# Nanobody design against an IrrE N-terminal-like domain-containing protein

The target was an IrrE N-terminal-like domain-containing protein from a Chloroflexota bacterium.

Target sequence: MKPDKVNIHGVIYTIEYFNKPSEVDIFKRDSLWGQIDYWTRTIRVYDNNRNTQDIWKTIMHEILHGIASDLNLKDLDKNEDTIDMLARSLVDTLFRNDWLNFGEKNDHIS

Starting nanobody, numbered sequentially along the chain: DVQLVESGGGLVQAGGSLRLSCAASGFTFSNDTEYWGRQAPGKGREWVSGINLKGSRTAYASSVKGRFTISRDNAKNTLYLQMNNLKPEDTALYYCVKWVRDSGNGPYYGSYDSYWGQGTQVTVSS

Structure prediction before any mutation:
Amino acid sequence: MKPDKVNIHGVIYTIEYFNKPSEVDIFKRDSLWGQIDYWTRTIRVYDNNRNTQDIWKTIMHEILHGIASDLNLKDLDKNEDTIDMLARSLVDTLFRNDWLNFGEKNDHIS
Amino acid sequence: DVQLVESGGGLVQAGGSLRLSCAASGFTFSNDTEYWGRQAPGKGREWVSGINLKGSRTAYASSVKGRFTISRDNAKNTLYLQMNNLKPEDTALYYCVKWVRDSGNGPYYGSYDSYWGQGTQVTVSS
């Protein structure tokens, strides 16, 4: 269900999951739900029995930072509230249309 | 205009030591977080060691803990990595990576601009 990697504009990011928000920050300074590191190409995500949609909201939040950074959209990239609102809205939309339901293997293709 | 220049690499025999330096320019030093990363031939990029602005908190990858020491000199705007008891598996291109904004902005997410230099080669012969 939850992914272990994502391709953002041709760059593969590894997604790592942690049991405590205090473990997400690579410097162990803050308690975070998500963090993207462009040099190591990693996305770090808090998951301790979070539901699938909340995990995807965190992943999408970091994907949007990756997109904004790659496209040099600095005003968007610096606006955490806008990033999070877009991430929540995109995930909600994709789930309502069954476009993010990766819980089971798709067997209808022969 | 941010620039990072890594130096101090070279060829060294196993068990030897090197000290890497990273000179930074083009920004205010005071609010930035820095780390060393490395990439061995044919391998992915590995985070090695990080340090906060004040130098009061450091962290190390398990593969280098006890052998490497990160430090910074804020007056010289320079980051250091002291590497002792070097092993052939430490052979890599070493990068200084700088986060311009603190990753702790906002209640649940951090965001930052990242910069890195061209790297400095460390080669450890057996």

All structures and binding effects described here were predicted by computation, and none is an experimental finding.

## Step 1. Y35F, S111G and S114E

The starting nanobody was the first parent, the running best against which each variant was compared. Its CDR1 residue Tyr35 packed against target Phe27, Asp37 and Trp39 and hydrogen-bonded to Asp37. In CDR3, Ser111 touched target His65 and bonded to Glu80 through its backbone, while Ser114 lay against Tyr38. Together, Y35F, S111G and S114E ranked far lower and were discarded. No reliable complex emerged, and the loss could not be assigned to one swap.

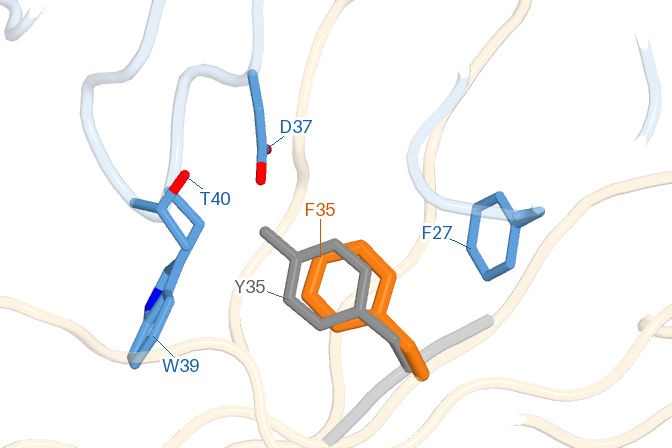
Y35F laid onto the parent's pose, with the old side chain gray, the new one orange, and target Phe27, Asp37, Trp39 and Thr40 blue. Only one of the repeated predictions is pictured each time, with dashes for its possible hydrogen bonds; the text follows the consensus of the predictions, so the two can differ.

## Step 2. Y35R

Y35R placed a flexible, positively charged side chain where binder Tyr35 met target Phe27, Asp37 and Trp39. Predicted binding was much weaker, and the parent stood. The binding mode became uncertain. Arginine could in principle pair with Asp37, but it probably replaced the ring poorly between aromatic neighbors.

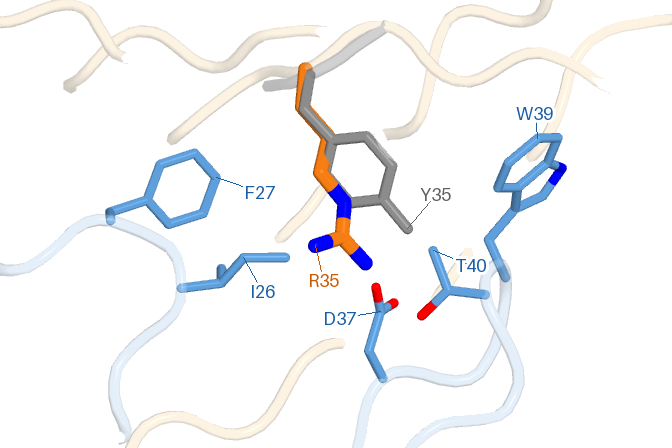
Y35R laid onto the parent's pose, beside target Ile26, Phe27, Asp37 and Trp39.

## Step 3. Y35H

Y35H put a smaller, more polar ring at the same binder position, next to target Phe27, Asp37 and Trp39. The swap was computed to be strongly unfavorable and was dropped. No dependable pose was found, suggesting that aromatic character was insufficient without a larger hydrophobic surface.

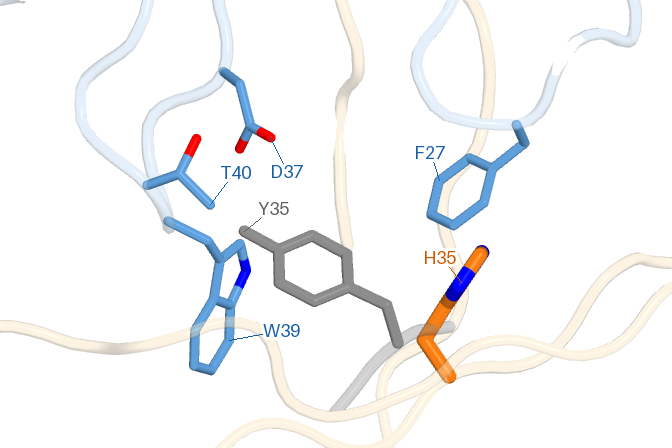
Y35H with target Phe27, Asp37, Trp39 and Thr40.

## Step 4. W99E, D102L and S114Q

All three swaps fell in CDR3. Trp99 had packed against target Ile26, Phe27, Gln35 and Asp37, Asp102 had no stable partner, and Ser114 touched target Tyr38. The combination was predicted to improve binding and became the parent.

Glu99 formed a salt bridge with target Arg29, despite lying near the like-charged Asp37. Leu102 rested on the helical target residues Asp77 and Lys78. Gln114 hydrogen-bonded to Asp37 and the backbone of Tyr38 and Trp39. Elsewhere, binder Trp47 reached Phe27, Arg101 paired with Asp30 and Tyr112 met Arg29, while Trp116 lost Tyr38. The added polar pairing plausibly outweighed the lost tryptophan packing, though no swap could be credited individually.

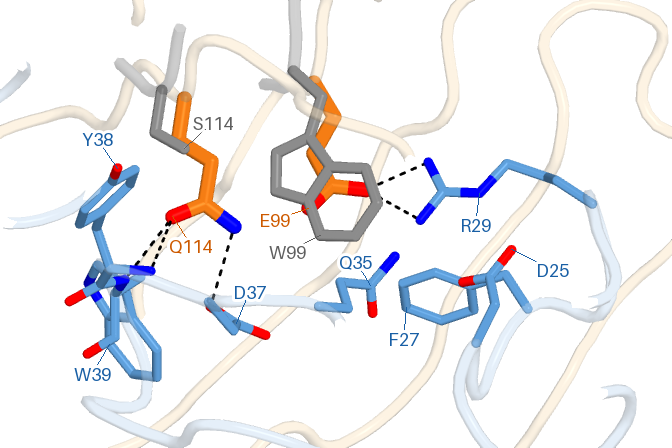
W99E and S114Q with target Phe27, Arg29, Gln35, Asp37, Tyr38 and Trp39.

## Step 5. T33I, E99I and Q114L

Three polar binder residues became hydrophobic. CDR1 Thr33 had touched target Phe27 and hydrogen-bonded to Arg29, Glu99 had paired with Arg29, and Gln114 had bonded to Asp37 and the Tyr38–Trp39 backbone. The variant ranked far below the parent and was rejected. Its placement on the target was unresolved. None of the new side chains could form hydrogen bonds, and their combined loss may have been too costly.

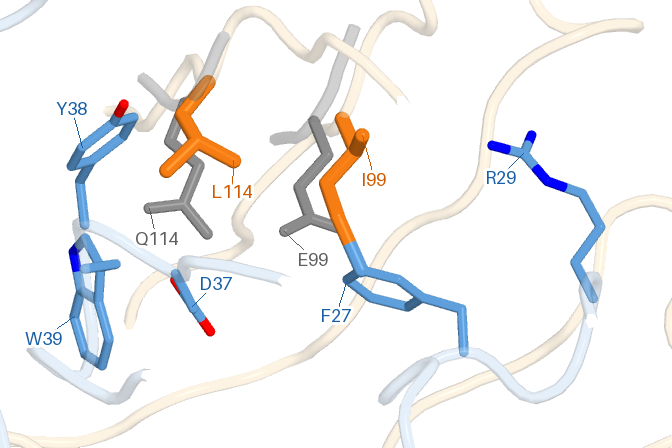
Q114L and E99I with target Phe27, Arg29, Asp37, Tyr38 and Trp39.

## Step 6. Y35N

In this parent, binder Tyr35 packed only against target Phe27. Y35N, which substituted a short amide, was predicted to impair binding severely and was not kept. No convincing complex formed, again suggesting that hydrogen-bonding capacity could not replace the large ring.

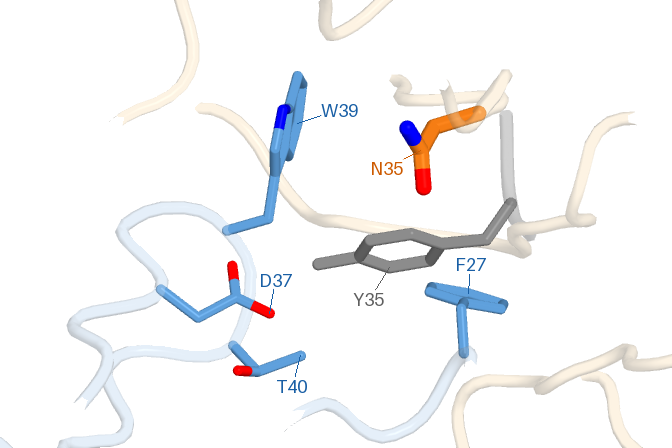
Y35N with target Phe27, Asp37, Trp39 and Thr40.

## Step 7. V97T

Val97, at the base of CDR3, packed against target Trp39. V97T preserved its shape while exchanging a methyl group for a hydroxyl. Predicted binding was far weaker, so valine remained. The pose could no longer be trusted, possibly because a polar group was costly to bury against the tryptophan ring.

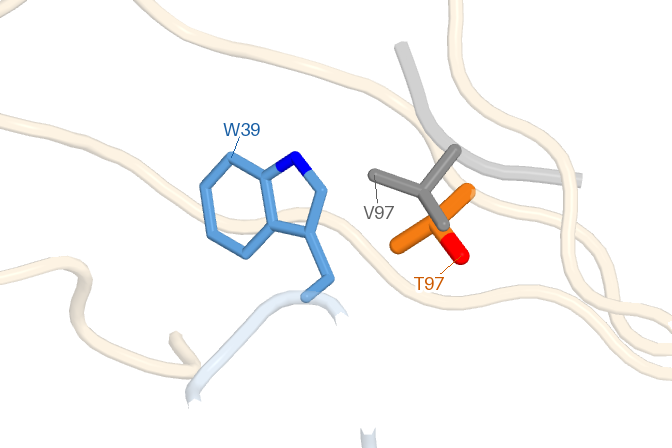
V97T beside target Trp39.

## Step 8. Y108G, Y109Q and Q114R

In CDR3, Tyr108 lay against target Trp33 and shared a backbone hydrogen bond with it. Tyr109 contacted target Trp33, Gly34, Thr58 and His61, hydrogen-bonding to Thr58, and Gln114 bonded to the Asp37–Trp39 segment. The three swaps were computed to be highly unfavorable and were set aside. The complex was poorly defined. Removing two neighboring rings was a plausible cause, but Q114R could also have contributed.

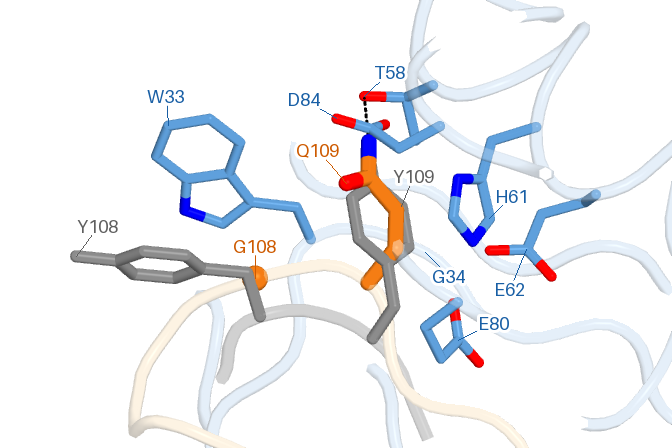
Y109Q and Y108G with target Trp33, Gly34, Thr58, His61 and Glu80.

## Step 9. G104E

G104E added an acidic side chain to CDR3, where Gly104 had only grazed target Lys78 and Glu80. The variant ranked higher and became the parent. Glu104 made just a marginal contact with Glu80 and no salt bridge, so the contacts did not explain the gain.

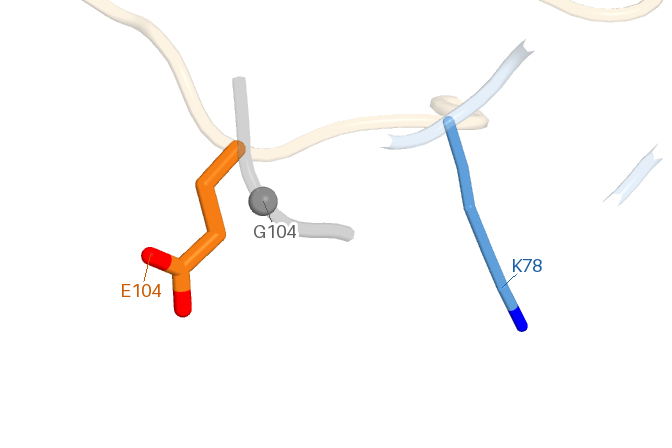
G104E near target Lys78.

## Step 10. T33F

Binder Thr33 packed against the target loop residues Phe27 and Arg29 and hydrogen-bonded to the latter. With T33F, predicted binding was essentially unchanged, and the parent was retained. Phe33 touched both residues without the hydrogen bond, so its larger surface may have offset that loss.

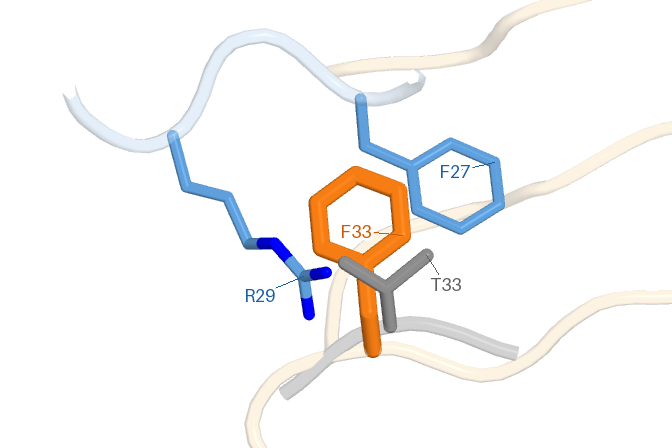
T33F with target Phe27 and Arg29.

## Step 11. R57A, V97P and Y108R

CDR2 Arg57 had touched target Lys28, binder Val97 had packed against Trp39, and Tyr108 had packed and backbone-bonded with Trp33. This set was predicted to impair binding greatly and was discarded.

Ala57 had no lasting contact, whereas Pro97 and Arg108 kept their predecessors' partners. Binder Trp47 gained contacts with target Asp37 and Trp39, including a hydrogen bond to Asp37, while Tyr35 lost its bond to that aspartate. Proline may have distorted the base of CDR3, but its effect was not isolated.

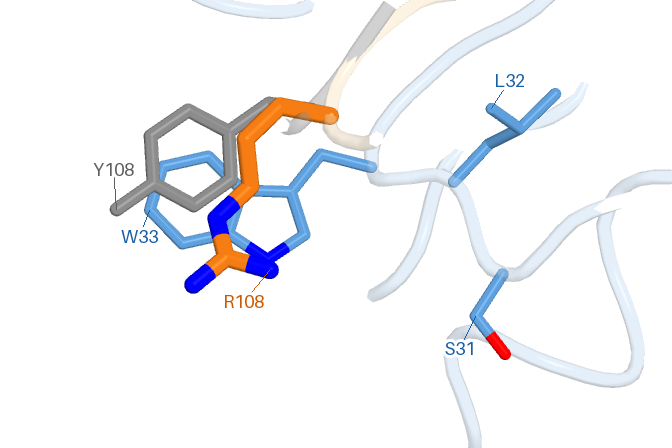
Y108R with target Ser31, Leu32 and Trp33.

## Step 12. Y35F

Y35F, now made alone, removed the hydroxyl from binder Tyr35, which packed against target Phe27 and hydrogen-bonded to Asp37. It ranked about level with the parent and was not adopted.

Phe35 packed against Phe27 and Trp39. Framework Arg45 and Glu46 gained hydrogen bonds to target Tyr38 and Trp39, respectively, while Gln114 lost its bond to Tyr38. Given the arginine, histidine and asparagine results, the six-membered ring appeared to matter more than the hydroxyl.

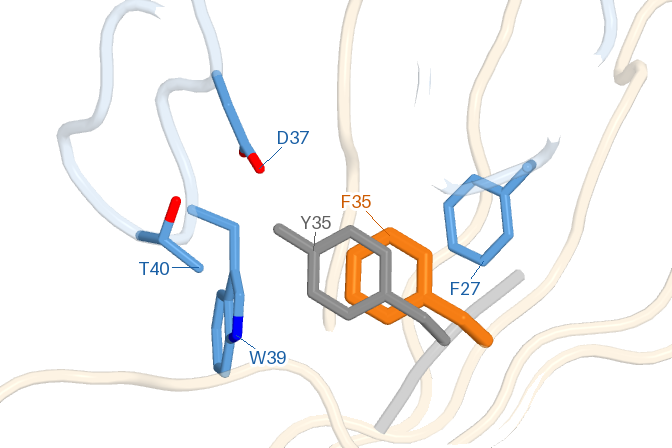
Y35F with target Phe27, Asp37, Trp39 and Thr40.

## Step 13. N105P

N105P introduced proline into CDR3, where Asn105 hydrogen-bonded to target Asp30. The swap was computed to be roughly neutral, leaving the parent in place. Pro105 had no persistent target contact, suggesting that the bond contributed little.

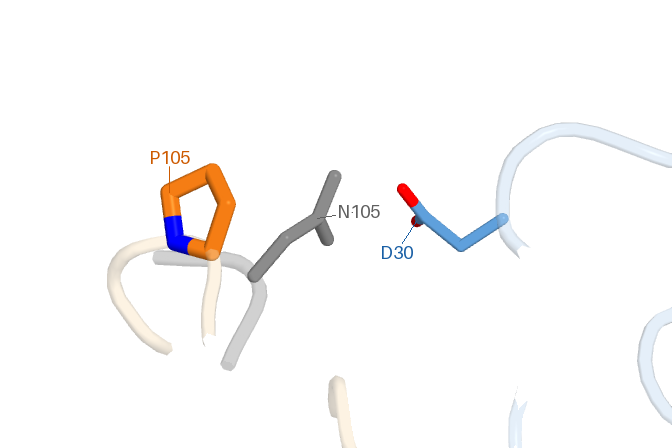
N105P near target Asp30.

## Step 14. L102S

Binder Leu102 rested against target Asp77 and Lys78. L102S, which made it small and polar, left predicted binding about the same and was not carried forward. Ser102 only brushed Lys78, so leucine packing on this charged helical surface seemed dispensable.

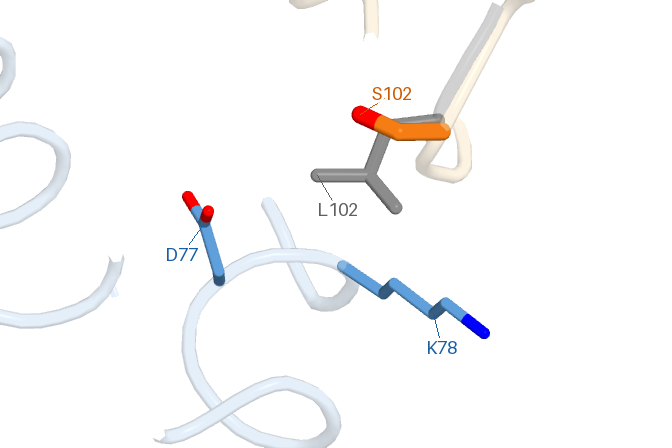
L102S with target Asp77 and Lys78.

## Step 15. G110M

G110M added a long hydrophobic side chain to CDR3 at Gly110, which had faint contacts with target Leu32, Gln35 and Glu80. Predicted binding was stronger, and the variant became the parent. Met110 packed against Leu32, and its backbone hydrogen-bonded to Gln35 on a target strand. The side chain probably filled unused space and may have settled the loop into a suitable bonding geometry.

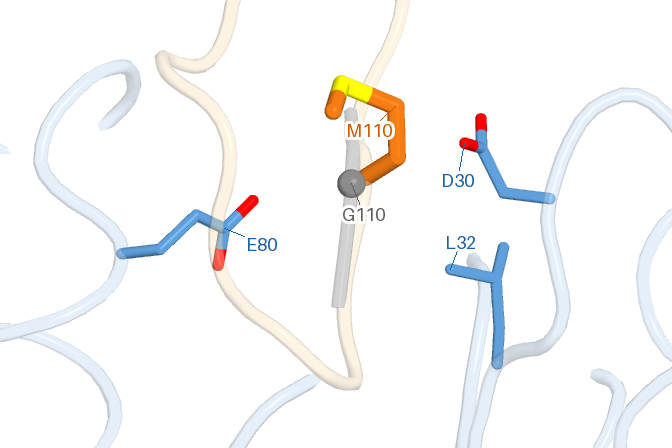
G110M with target Asp30, Leu32 and Glu80.

## Step 16. I51F, Y109F and Q114L

CDR2 Ile51 had no regular target contact. Binder Tyr109 touched target Trp33, Gly34, Thr58, His61 and Glu80 and hydrogen-bonded to Thr58, while Gln114 bonded to the Asp37–Trp39 segment. The three swaps together ranked lower and were dropped.

Phe51 grazed Phe27, Phe109 lost Thr58, and Leu114 packed against Tyr38 and Trp39 without hydrogen bonds. Binder Tyr35 and Met110 also lost their hydrogen bonds, and Tyr112 left target Arg29. Tyr35 gained packing on Trp39, and framework Arg45 and Glu46 formed new bonds, but these apparently did not compensate for the thinner polar network.

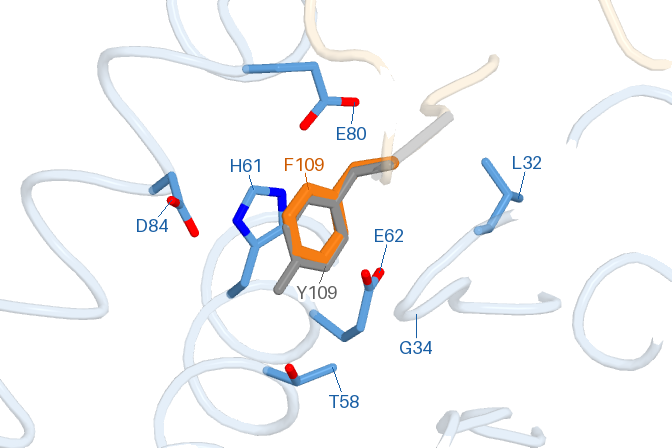
Y109F with target Gly34, Thr58, His61 and Glu80.

## Step 17. D32E, L102R and M110L

CDR1 Asp32 had no steady partner, binder Leu102 lay against target Asp77 and Lys78, and Met110 packed on Leu32 while bonding to Gln35. The combination was computed to be unfavorable, and the parent stayed.

Glu32 remained unengaged, and Arg102 added a salt bridge to Asp77. Leu110 touched Asp30 and Leu32 but lacked the Gln35 bond, and binder Thr33 lost its packing on Arg29. Branched leucine may have fitted less well than methionine, although the swaps were not tested separately.

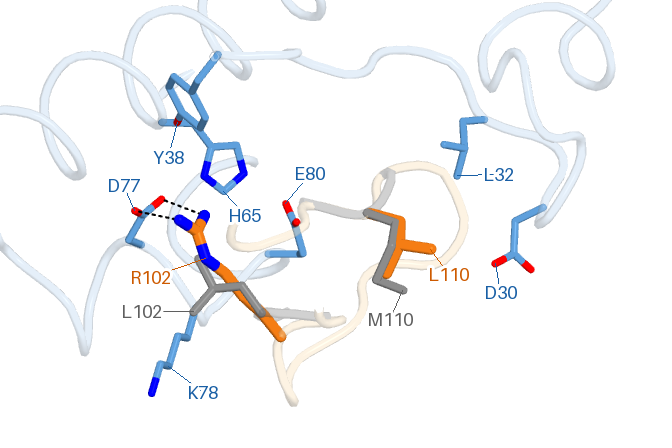
M110L and L102R with target Asp30, Leu32, Asp77 and Lys78.

## Step 18. V97I

V97I enlarged binder Val97, which packed against target Trp39, by one carbon. The variant ranked about the same, so valine was kept. Ile97 retained the contact, while framework Arg45 and Glu46 gained hydrogen bonds to target Tyr38 and Trp39, and Tyr35 lost its bond to Asp37. The site appeared to tolerate extra bulk better than the polarity of threonine.

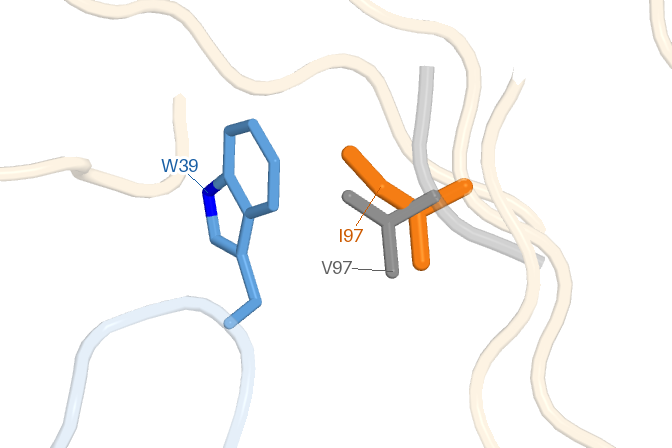
V97I beside target Trp39.

## Step 19. Y109D

Y109D substituted a short acid for binder Tyr109, which spanned target Trp33, Gly34, Thr58, His61 and Glu80 and hydrogen-bonded to Thr58. Predicted binding was much weaker, and the swap was rejected.

Asp109 touched His61 and hydrogen-bonded to His65, but sat close to the acidic Glu62 and Glu80. Binder Met110 lost its Gln35 bond, despite new target contacts from Ser103, Ser111 and Gln114. Lost ring packing and charge repulsion probably both contributed.

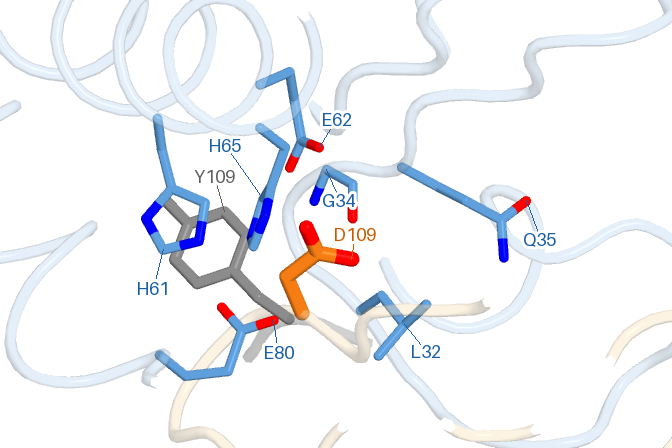
Y109D with target Gly34, His61, Glu62, His65 and Glu80.

## Final design and target preferences

The best design came from step 15 and carried W99E, D102L, G104E, G110M and S114Q. It ranked far higher than the starting nanobody, and its interface was predicted with confidence.

Final sequence: DVQLVESGGGLVQAGGSLRLSCAASGFTFSNDTEYWGRQAPGKGREWVSGINLKGSRTAYASSVKGRFTISRDNAKNTLYLQMNNLKPEDTALYYCVKEVRLSENGPYYMSYDQYWGQGTQVTVSS

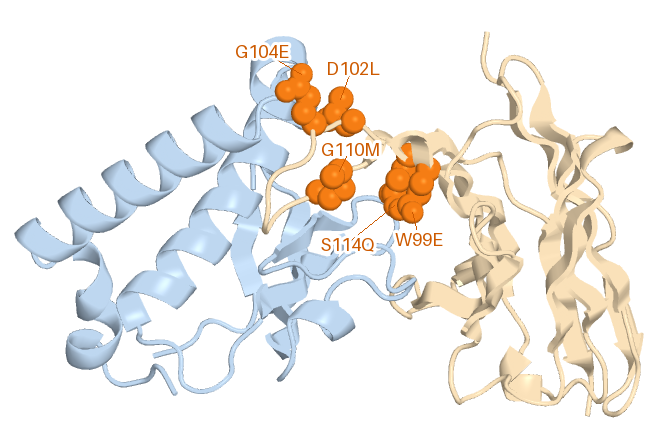
The final complex, with the target pale blue, the binder pale orange and the side chains that differ from the start as orange spheres.

The predictions favored hydrophobic cover for target Phe27 and Trp39: tyrosine or phenylalanine at binder position 35 and valine or isoleucine at 97. Framework Trp47, Tyr95 and Trp116 also covered this region but were never varied. In CDR3, the favored arrangement placed Tyr109 between target Trp33 and the Thr58–His61 helix, with Tyr108 against Trp33 and Met110 against Leu32.

Around this packing, the predictions favored complementary polar groups: binder Glu99 facing Arg29, Arg101 facing Asp30, and Gln114 bonding to the Asp37–Trp39 segment, although none was tested alone. Glu104 was preferred over glycine for no evident structural reason. Binder positions 33, 102 and 105 each tolerated a very different side chain without gain.

The clearest things to avoid, according to the predictions, were charged or smaller polar replacements for binder Tyr35, a hydroxyl at 97, and an acid at 109 near target Glu62 and Glu80. Combinations that exchanged several hydrogen-bonding side chains for hydrophobic ones were also disfavored.